Scientist: What surface does our nanobody cover on its target, protein DDI1 homolog 2?

Colleague: Mostly a face of beta strands, where hydrophobic and aromatic side chains lie among charged ones, plus some adjoining loops. The structures and binding effects we discuss all come from computation, with nothing measured.

Scientist: The target sequence is MGHHHHHHHHHHSSGHIEGRHMLLTVYCVRRDLSEVTFSLQVDADFELHNFRALCELESGIPAAESQIVYAERPLTDNHRSLASYGLKDGDVVILRQ

The starting binder is EVQLAESGGGLVEPGGSLRLSCAASGRPFENLIMGWGRQAPGKQRELVATIFPNGEAFYVDSVKGRFTISRDNAKNTVYLQMNSLKPEDTAVYYCNARKFSVGGELKRSWGQGTQVTVSS

Structure prediction before any mutation:
């Protein structure tokens, strides 16, 4: 595997900033406390509203009814990226209905 | 694998309070999602409250504001404080636990139950 890079010589990329994919575990808790758990591979630059939409597809919980919790705090700004909230590969988030 | 022992049930009048306790062993408690369910005669068991390792708590609507789940990680114990009890809260209350895991270990372990009876 291996990706490439950059400019004259080569486009490294290297040195670069490579889009970062994260594998997140999502623990969804419904109103009756039943749960759905799944993993999503997402780009670190994904905005929160896009993440809510993916969670709706996987869980059936409408994005408008979901509250995403990470590190004991609700994430509320739909236009911030997941990485700007500090989410990293391997992290767990809780989605409460 | 996880062993759970409930205590604290009893007979109480409407409006009264009880505190249930559940001691857990067999896995590191700090990694367990703990909870309570209940089953009234002739009904299906329902989940009542859940508490995640970080302290985040969830309740069904019928007990919100009256019941509080809490955990003491030093004592490997979860509690359910039940206030303003009503006859419809009468049930066997079961502690449950599961590991907060990635990939497929979602089955709950359940305790043997403790009876709560709310009656005048």
């Amino acid at each position: 595997m291996g990706h490439h890079h950059h400019h004259h010589h080569h486009h490294h990329s290297s040195g670069h900033i490579e889009g970062r994919h994260m594998l997140l575990t999502v623990y969804c808790v419904r109103r009756d406390l039943s749960e759905v758990t799944f993993s999503l591979q997402v780009d670190a630059d994904f905005e929160l509203h896009n993440f809510r939409a993916l969670c709706e597809l996987e869980s059936g919980i409408p994005a408008a009814e979901s509250q995403i919790v990470y590190a004991e705090r609700p994430l509320t700004d739909n236009h911030r990226s997941l990485a700007s909230y500090g989410l990293k590969d391997g992290d767990v988030v809780i989605l409460r209905q | 694998e996880v062993q759970l022992a409930e205590s604290g049930g009893g007979l109480v009048e409407p409006g009264g309070s009880l505190r249930l306790s559940c001691a857990a062993s067999g896995r590191p408690f700090e990694n367990l999602i703990m909870g309570w369910g209940r089953q009234a005669p002739g009904k299906q068991r329902e989940l009542v409250a859940t508490i995640f390792p970080n302290g985040e708590a969830f309740y069904v609507d019928s007990v919100k504001g009256r019941f509080t789940i809490s955990r003491d990680n030093a004592k490997n114990t979860v509690y359910l404080q039940m206030n303003s009890l009503k006859p419809e809260d009468t049930a066997v209350y079961y502690c449950n636990a599961r590991k907060f895991s990635v990939g497929g270990e979602l089955k709950r372990s359940w305790g043997q139950g403790t009876q709560v009876t709310v009656s005048s």

Numbering runs sequentially along each chain, with no antibody scheme. True or false: the binder mutations N54→G, F58→M and G104→A strengthen binding.

Colleague: True, predicted binding improves, and this candidate becomes the running best. In CDR2, M58 keeps the phenylalanine's packing against target V29 and R96 but gives up target I94. Position 54 only grazes target E72 either way, and position 104 in CDR3 has no stable contact. Flexible methionine may fit better than a rigid ring, but no single mutation can take the credit.

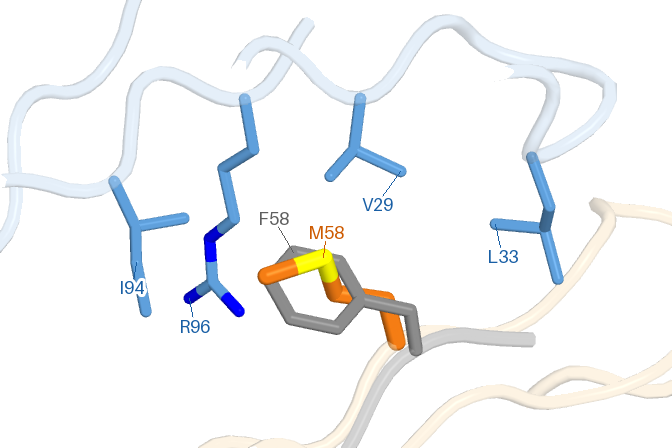
F58→M beside target V29, L33, I94 and R96, with the old side chain gray, the new one orange and target residues blue. Here and below, any dashes link polar atoms that lie close in one sampled model; only those that persist from model to model count as bonds in the text.

Scientist: What would you expect from F52→Y with A104→F?

Colleague: Weaker binding, going by the prediction. In CDR2, F52 rests on target Y27, V29 and I94. Tyrosine adds a hydrogen bond to target E35 but loses V29, while F104 finds no stable contact. Binder R108 loses its salt bridge to E35, although binder M58 reaches I94 and binder D61 pairs with target R31. The hydroxyl may disturb a well-fitted hydrophobic contact, but it is not tested alone.

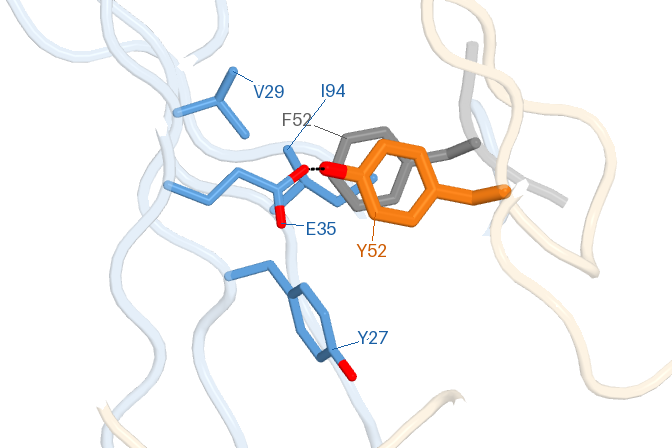
F52→Y with target Y27, V29, E35 and I94.

Scientist: Is the candidate with F100→L and G103→R worse than the running best?

Colleague: Yes, it is predicted to be worse. F100 in CDR3 lies against target Y27 and V92, and leucine holds neither. Position 103 has no lasting contact as glycine or arginine. The lost hydrophobic packing is a plausible cause.

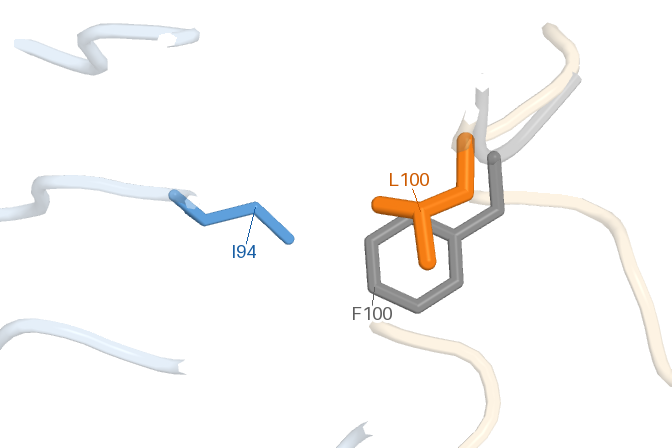
F100→L near target I94, with the old binder laid onto the new pose.

Scientist: Is F100→V alone harmful or helpful?

Colleague: Harmful, in the model. Valine keeps target Y27 and V92 and adds I94, but the binder shifts. Binder F52 and E56 now pack on target R96, and binder P53 on target E72, while F52 leaves Y27 and E56 leaves target V69 and I94. A smaller side chain in CDR3 thus seems to rearrange CDR2's contacts too.

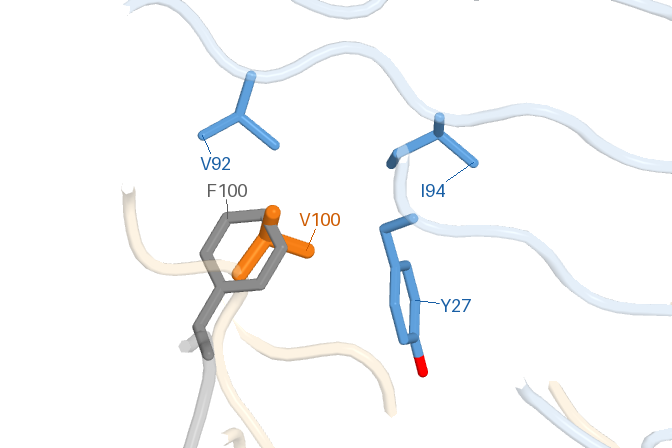
F100→V with target Y27, V92 and I94.

Scientist: Claim: a candidate with F100→V and K107→E binds about as well as the running best. True or false?

Colleague: False; it is predicted to bind far better, and both mutations carry forward. V100 covers target Y27 and V92, as the phenylalanine does. Binder F52 and E56 make the same trades toward target R96, and binder M58 gains target L33. Since valine alone loses, K107→E makes the difference in this pairing. Yet CDR3 position 107 has no stable target contact before or after. The charge reversal might influence the loop's shape or the overall electrostatics, but the contacts don't explain it.

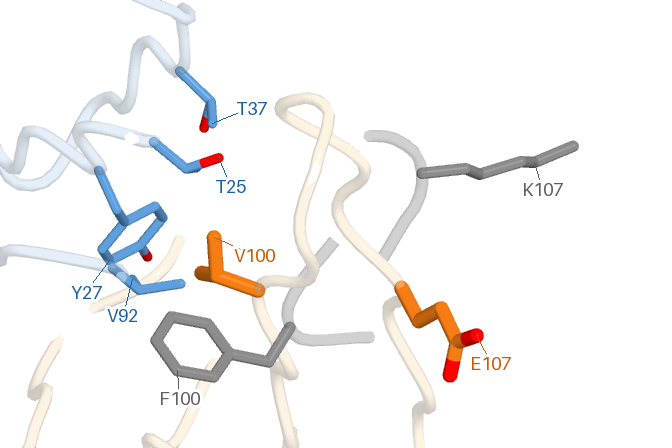
F100→V and K107→E with target T25, Y27, T37 and V92.

Scientist: True or false: T50→D with G103→D strengthens binding.

Colleague: False; predicted binding gets much weaker. T50 in CDR2 only brushes target L33, and aspartate there puts a negative charge close to target E35. G103, which now makes a backbone hydrogen bond to target T25, loses it as aspartate. The binder shifts, its A104 leaves target T25 and T37, and its R98 loses a hydrogen bond to target Y27. A new salt bridge from binder D61 to target R31 does not compensate. Charge repulsion and a displaced CDR3 could both contribute.

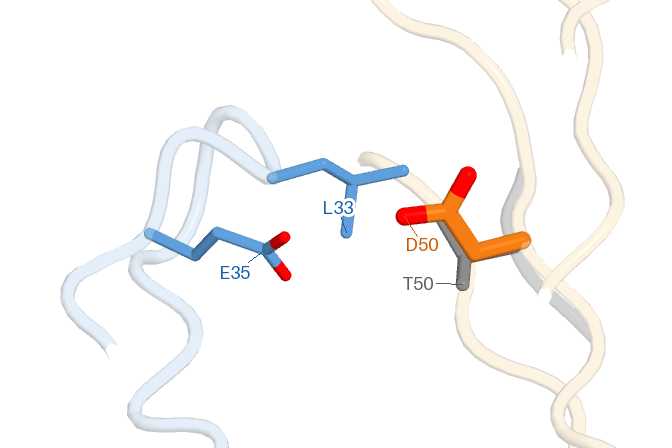
T50→D with target L33 and E35, the old binder laid onto the new pose.

Scientist: What should we expect from F52→W?

Colleague: Expect much weaker binding. Tryptophan retains the phenylalanine's contacts with target V29, I94 and R96, and even adds Y27, so lost contacts are not the explanation. The larger ring may fit this hydrophobic patch awkwardly. Touching more of the target need not mean fitting it better.

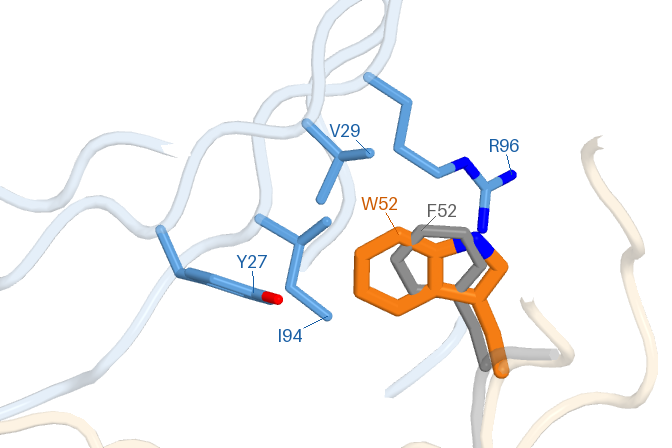
F52→W with target Y27, V29, I94 and R96.

Scientist: Is the candidate with M58→E and R98→W worse than the running best?

Colleague: Yes, far worse by prediction, and no reliable bound arrangement emerges. In the running best, M58 lies on target V29, L33 and R96, while R98 in CDR3 hydrogen-bonds to target Y27 and pairs with target E35. The mutations bring charge to a largely hydrophobic spot and remove it from a salt bridge. Either could be damaging.

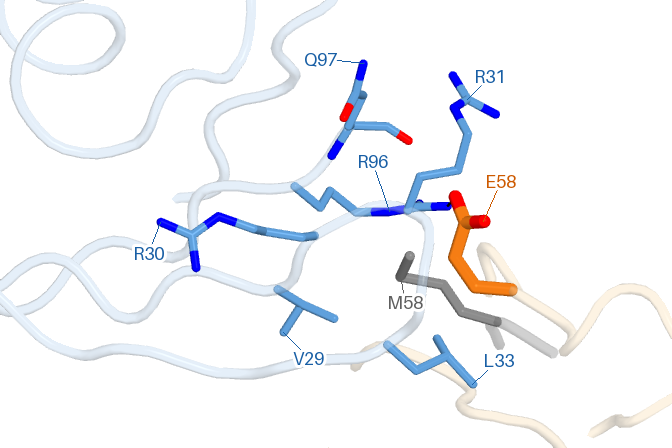
M58→E with target V29, R30, R31, L33, R96 and Q97.

Scientist: Is F52→W with G103→L harmful or helpful?

Colleague: Very harmful, apparently, and the model cannot place this binder with confidence. The mutations replace the phenylalanine on target V29, I94 and R96 and the glycine bonded to target T25. Tryptophan alone already fares badly, so this says little about the leucine.

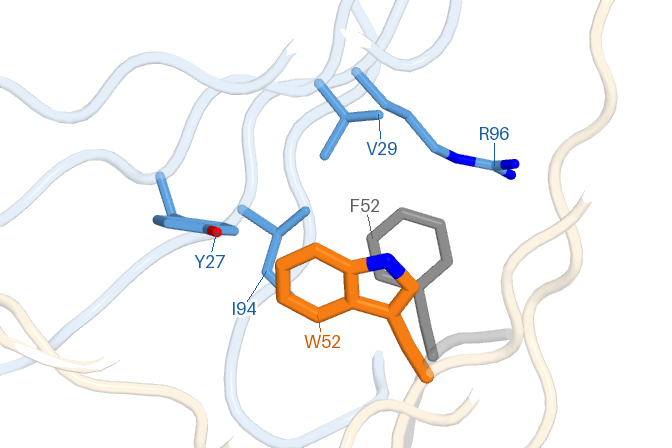
F52→W with target Y27, V29, I94 and R96.

Scientist: Claim: the L106→V candidate and the running best bind about equally. True or false?

Colleague: False; the candidate is predicted to bind better and becomes the running best. In CDR3, L106 packs on target Y27, whereas valine reaches both Y27 and T37. Its shorter, beta-branched side chain may sit more snugly against the strands.

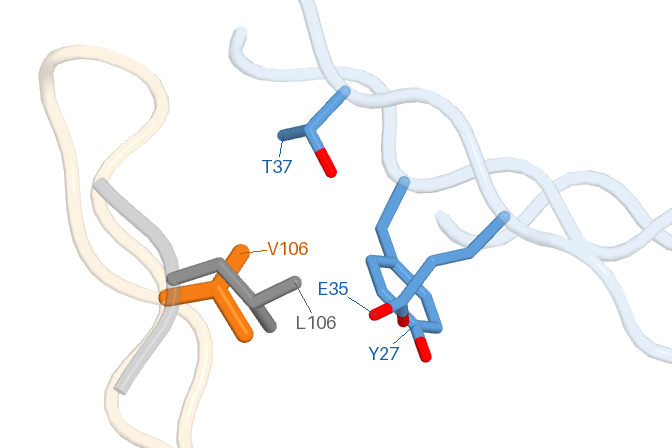
L106→V with target Y27, E35 and T37.

Scientist: True or false: G54→A, R98→M and A104→G together strengthen binding.

Colleague: False; computed binding drops sharply. A54 gains a backbone hydrogen bond to target E72, but M98 only packs on target Y27, where arginine makes a hydrogen bond. A104 bonds through its backbone to target T25 and packs on target T37 and F38, whereas glycine merely skims T25. Binder V106 also loses T37. Removing the alanine's methyl group may loosen the loop, though the arginine's loss could matter as much.

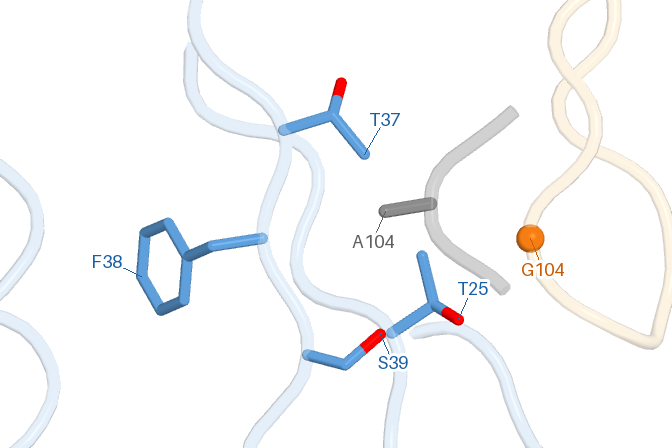
A104→G with target T25, T37, F38 and S39.

Scientist: What would you expect from R98→L with S101→T?

Colleague: Much weaker predicted binding. Leucine also trades the hydrogen bond to target Y27 for plain packing, and binder V106 loses Y27. In CDR3, S101 lightly touches target T25 and V92, while threonine makes no stable contact. Position 98 seems to want a polar partner for Y27, though it never changes alone.

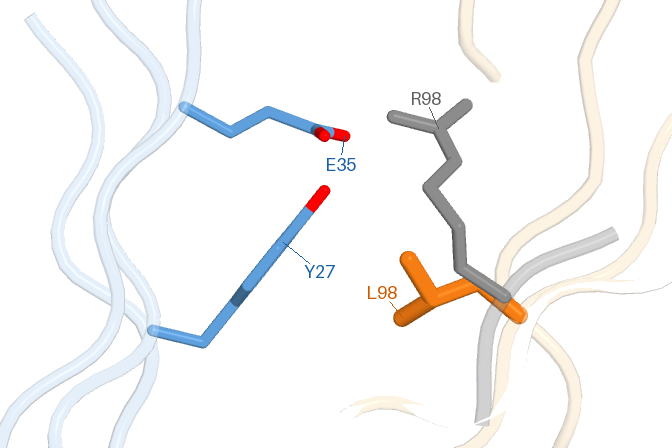
R98→L with target Y27 and E35.

Scientist: Is the candidate with E30→R and V102→P worse than the running best?

Colleague: No, it is predicted to be better, and we keep both mutations. In CDR1, E30 hardly touches target E72, a like charge, whereas arginine forms a salt bridge with it. In CDR3, proline packs on target G90 just as valine does, and may stiffen the loop. This candidate cannot separate the two effects.

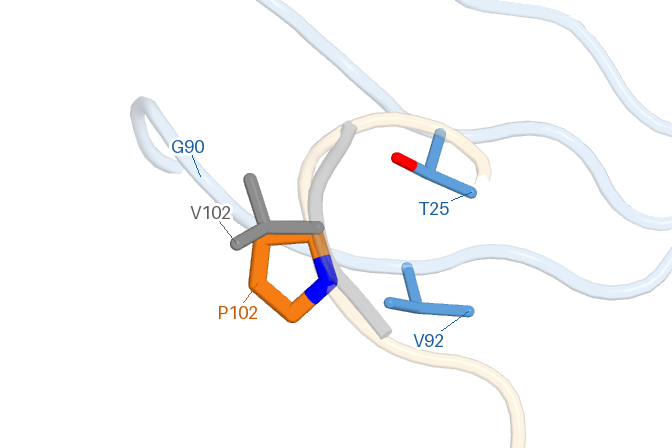
V102→P with target T25, G90 and V92.

Scientist: Is M58→I harmful or helpful?

Colleague: Harmful, the prediction says. Isoleucine keeps target V29 and L33 but loses R96. Methionine's longer, unbranched chain probably lets it span the patch, so being hydrophobic is not enough here.

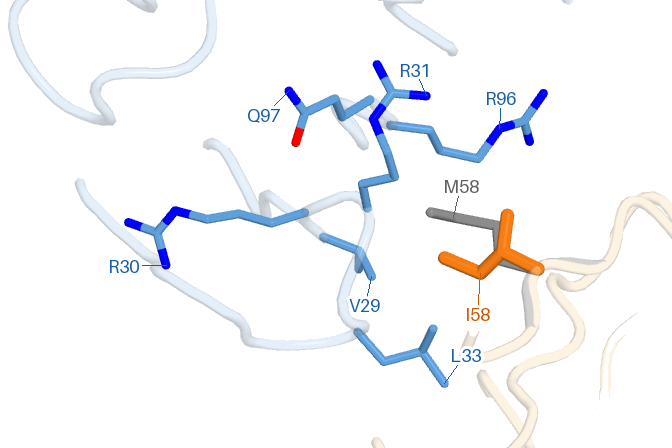
M58→I with target V29, R30, R31, L33, R96 and Q97.

Scientist: Claim: a candidate with I33→Y and S101→T binds about as well as the running best. True or false?

Colleague: False; its modelled binding is far worse. In CDR1, I33 packs on target Y27, and tyrosine extends to target I94 as well. Position 101 stays in glancing contact with target T25 and V92. Binder P102 gains V92, while binder P53 loses target E72. These changes hardly explain so large a drop. The ring may crowd the interface, but the threonine appears in another failed candidate and remains a suspect.

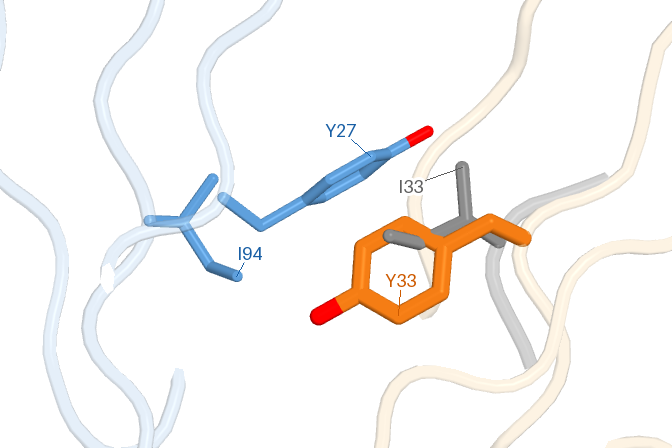
I33→Y with target Y27 and I94.

Scientist: True or false: R30→Y in the binder strengthens binding.

Colleague: False; predicted binding is essentially unchanged, and arginine stays. Tyrosine gives up the salt bridge and scarcely touches target E72, so that bridge appears dispensable. The earlier gain may owe more to removing the binder's glutamate, or to P102.

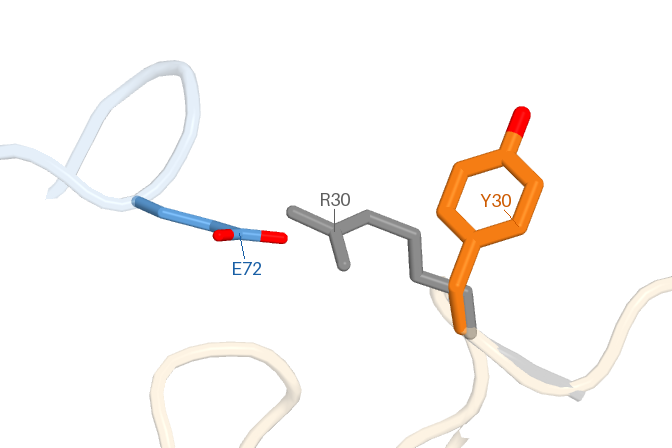
Binder R30→Y with target E72.

Scientist: What would you expect from V100→I, S101→P and G103→L?

Colleague: Expect much weaker binding. Position 100 moves from target Y27 and V92 to I94. P101 packs on V92, which serine only grazes, but L103 loses the backbone hydrogen bond to target T25. Binder A104 loses its own bond to T25, and binder R98 packs on target E35 while losing its bond to Y27. Together the mutations seem to pull CDR3 out of position.

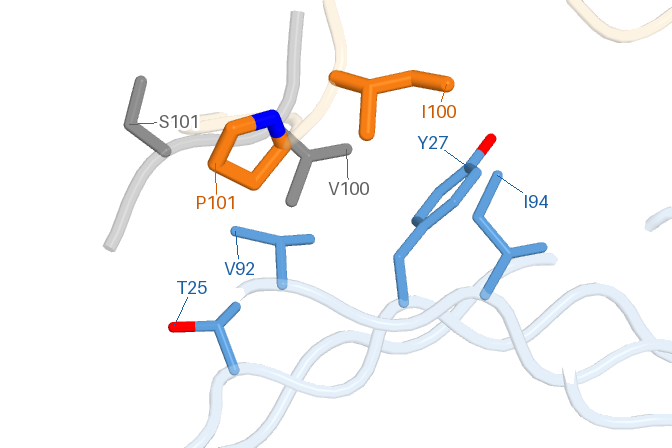
V100→I and S101→P with target T25, Y27, V92 and I94.

Scientist: Which design is best overall?

Colleague: The one carrying E30→R, N54→G, F58→M, F100→V, V102→P, G104→A, L106→V and K107→E. It is predicted to bind far better than the start, with a confidently modelled interface. Its sequence is EVQLAESGGGLVEPGGSLRLSCAASGRPFRNLIMGWGRQAPGKQRELVATIFPGGEAMYVDSVKGRFTISRDNAKNTVYLQMNSLKPEDTAVYYCNARKVSPGAEVERSWGQGTQVTVSS

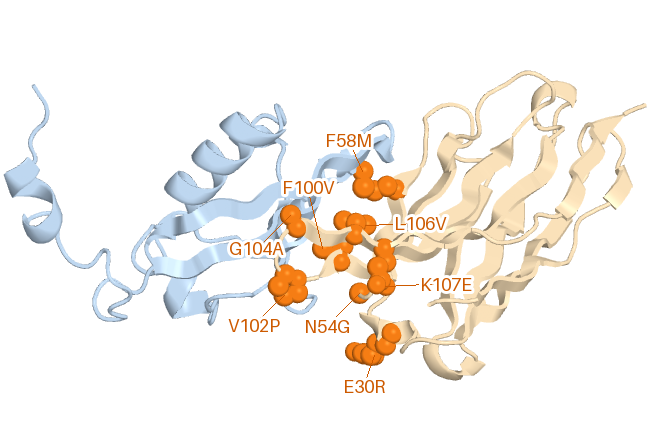
The final complex, with the target pale blue, the binder pale orange and side chains that differ from the start as orange spheres.

Scientist: So what does this target want from a binder?

Colleague: The predictions favor closely fitted hydrophobic side chains on its strands: binder F52 over target V29, I94 and R96, a long, flexible M58 over V29, L33 and R96, and compact V106 over Y27 and T37. Binder I33 and V100 also cover Y27, with V100 paying off only alongside E107, which has no stable target contact.

The favored design keeps binder R98 and R108 paired with target E35, R98 also bonded to Y27, and small G103 and A104 bonded through their backbones to T25. Binder position 30 accepts arginine or tyrosine.

The predictions argue against tryptophan at binder position 52 and isoleucine at 58. With less certainty, because these mutations come in combinations, they also disfavor tyrosine at 33 or 52, an acid near target E35, losing binder R98, and larger side chains at 101 or 103.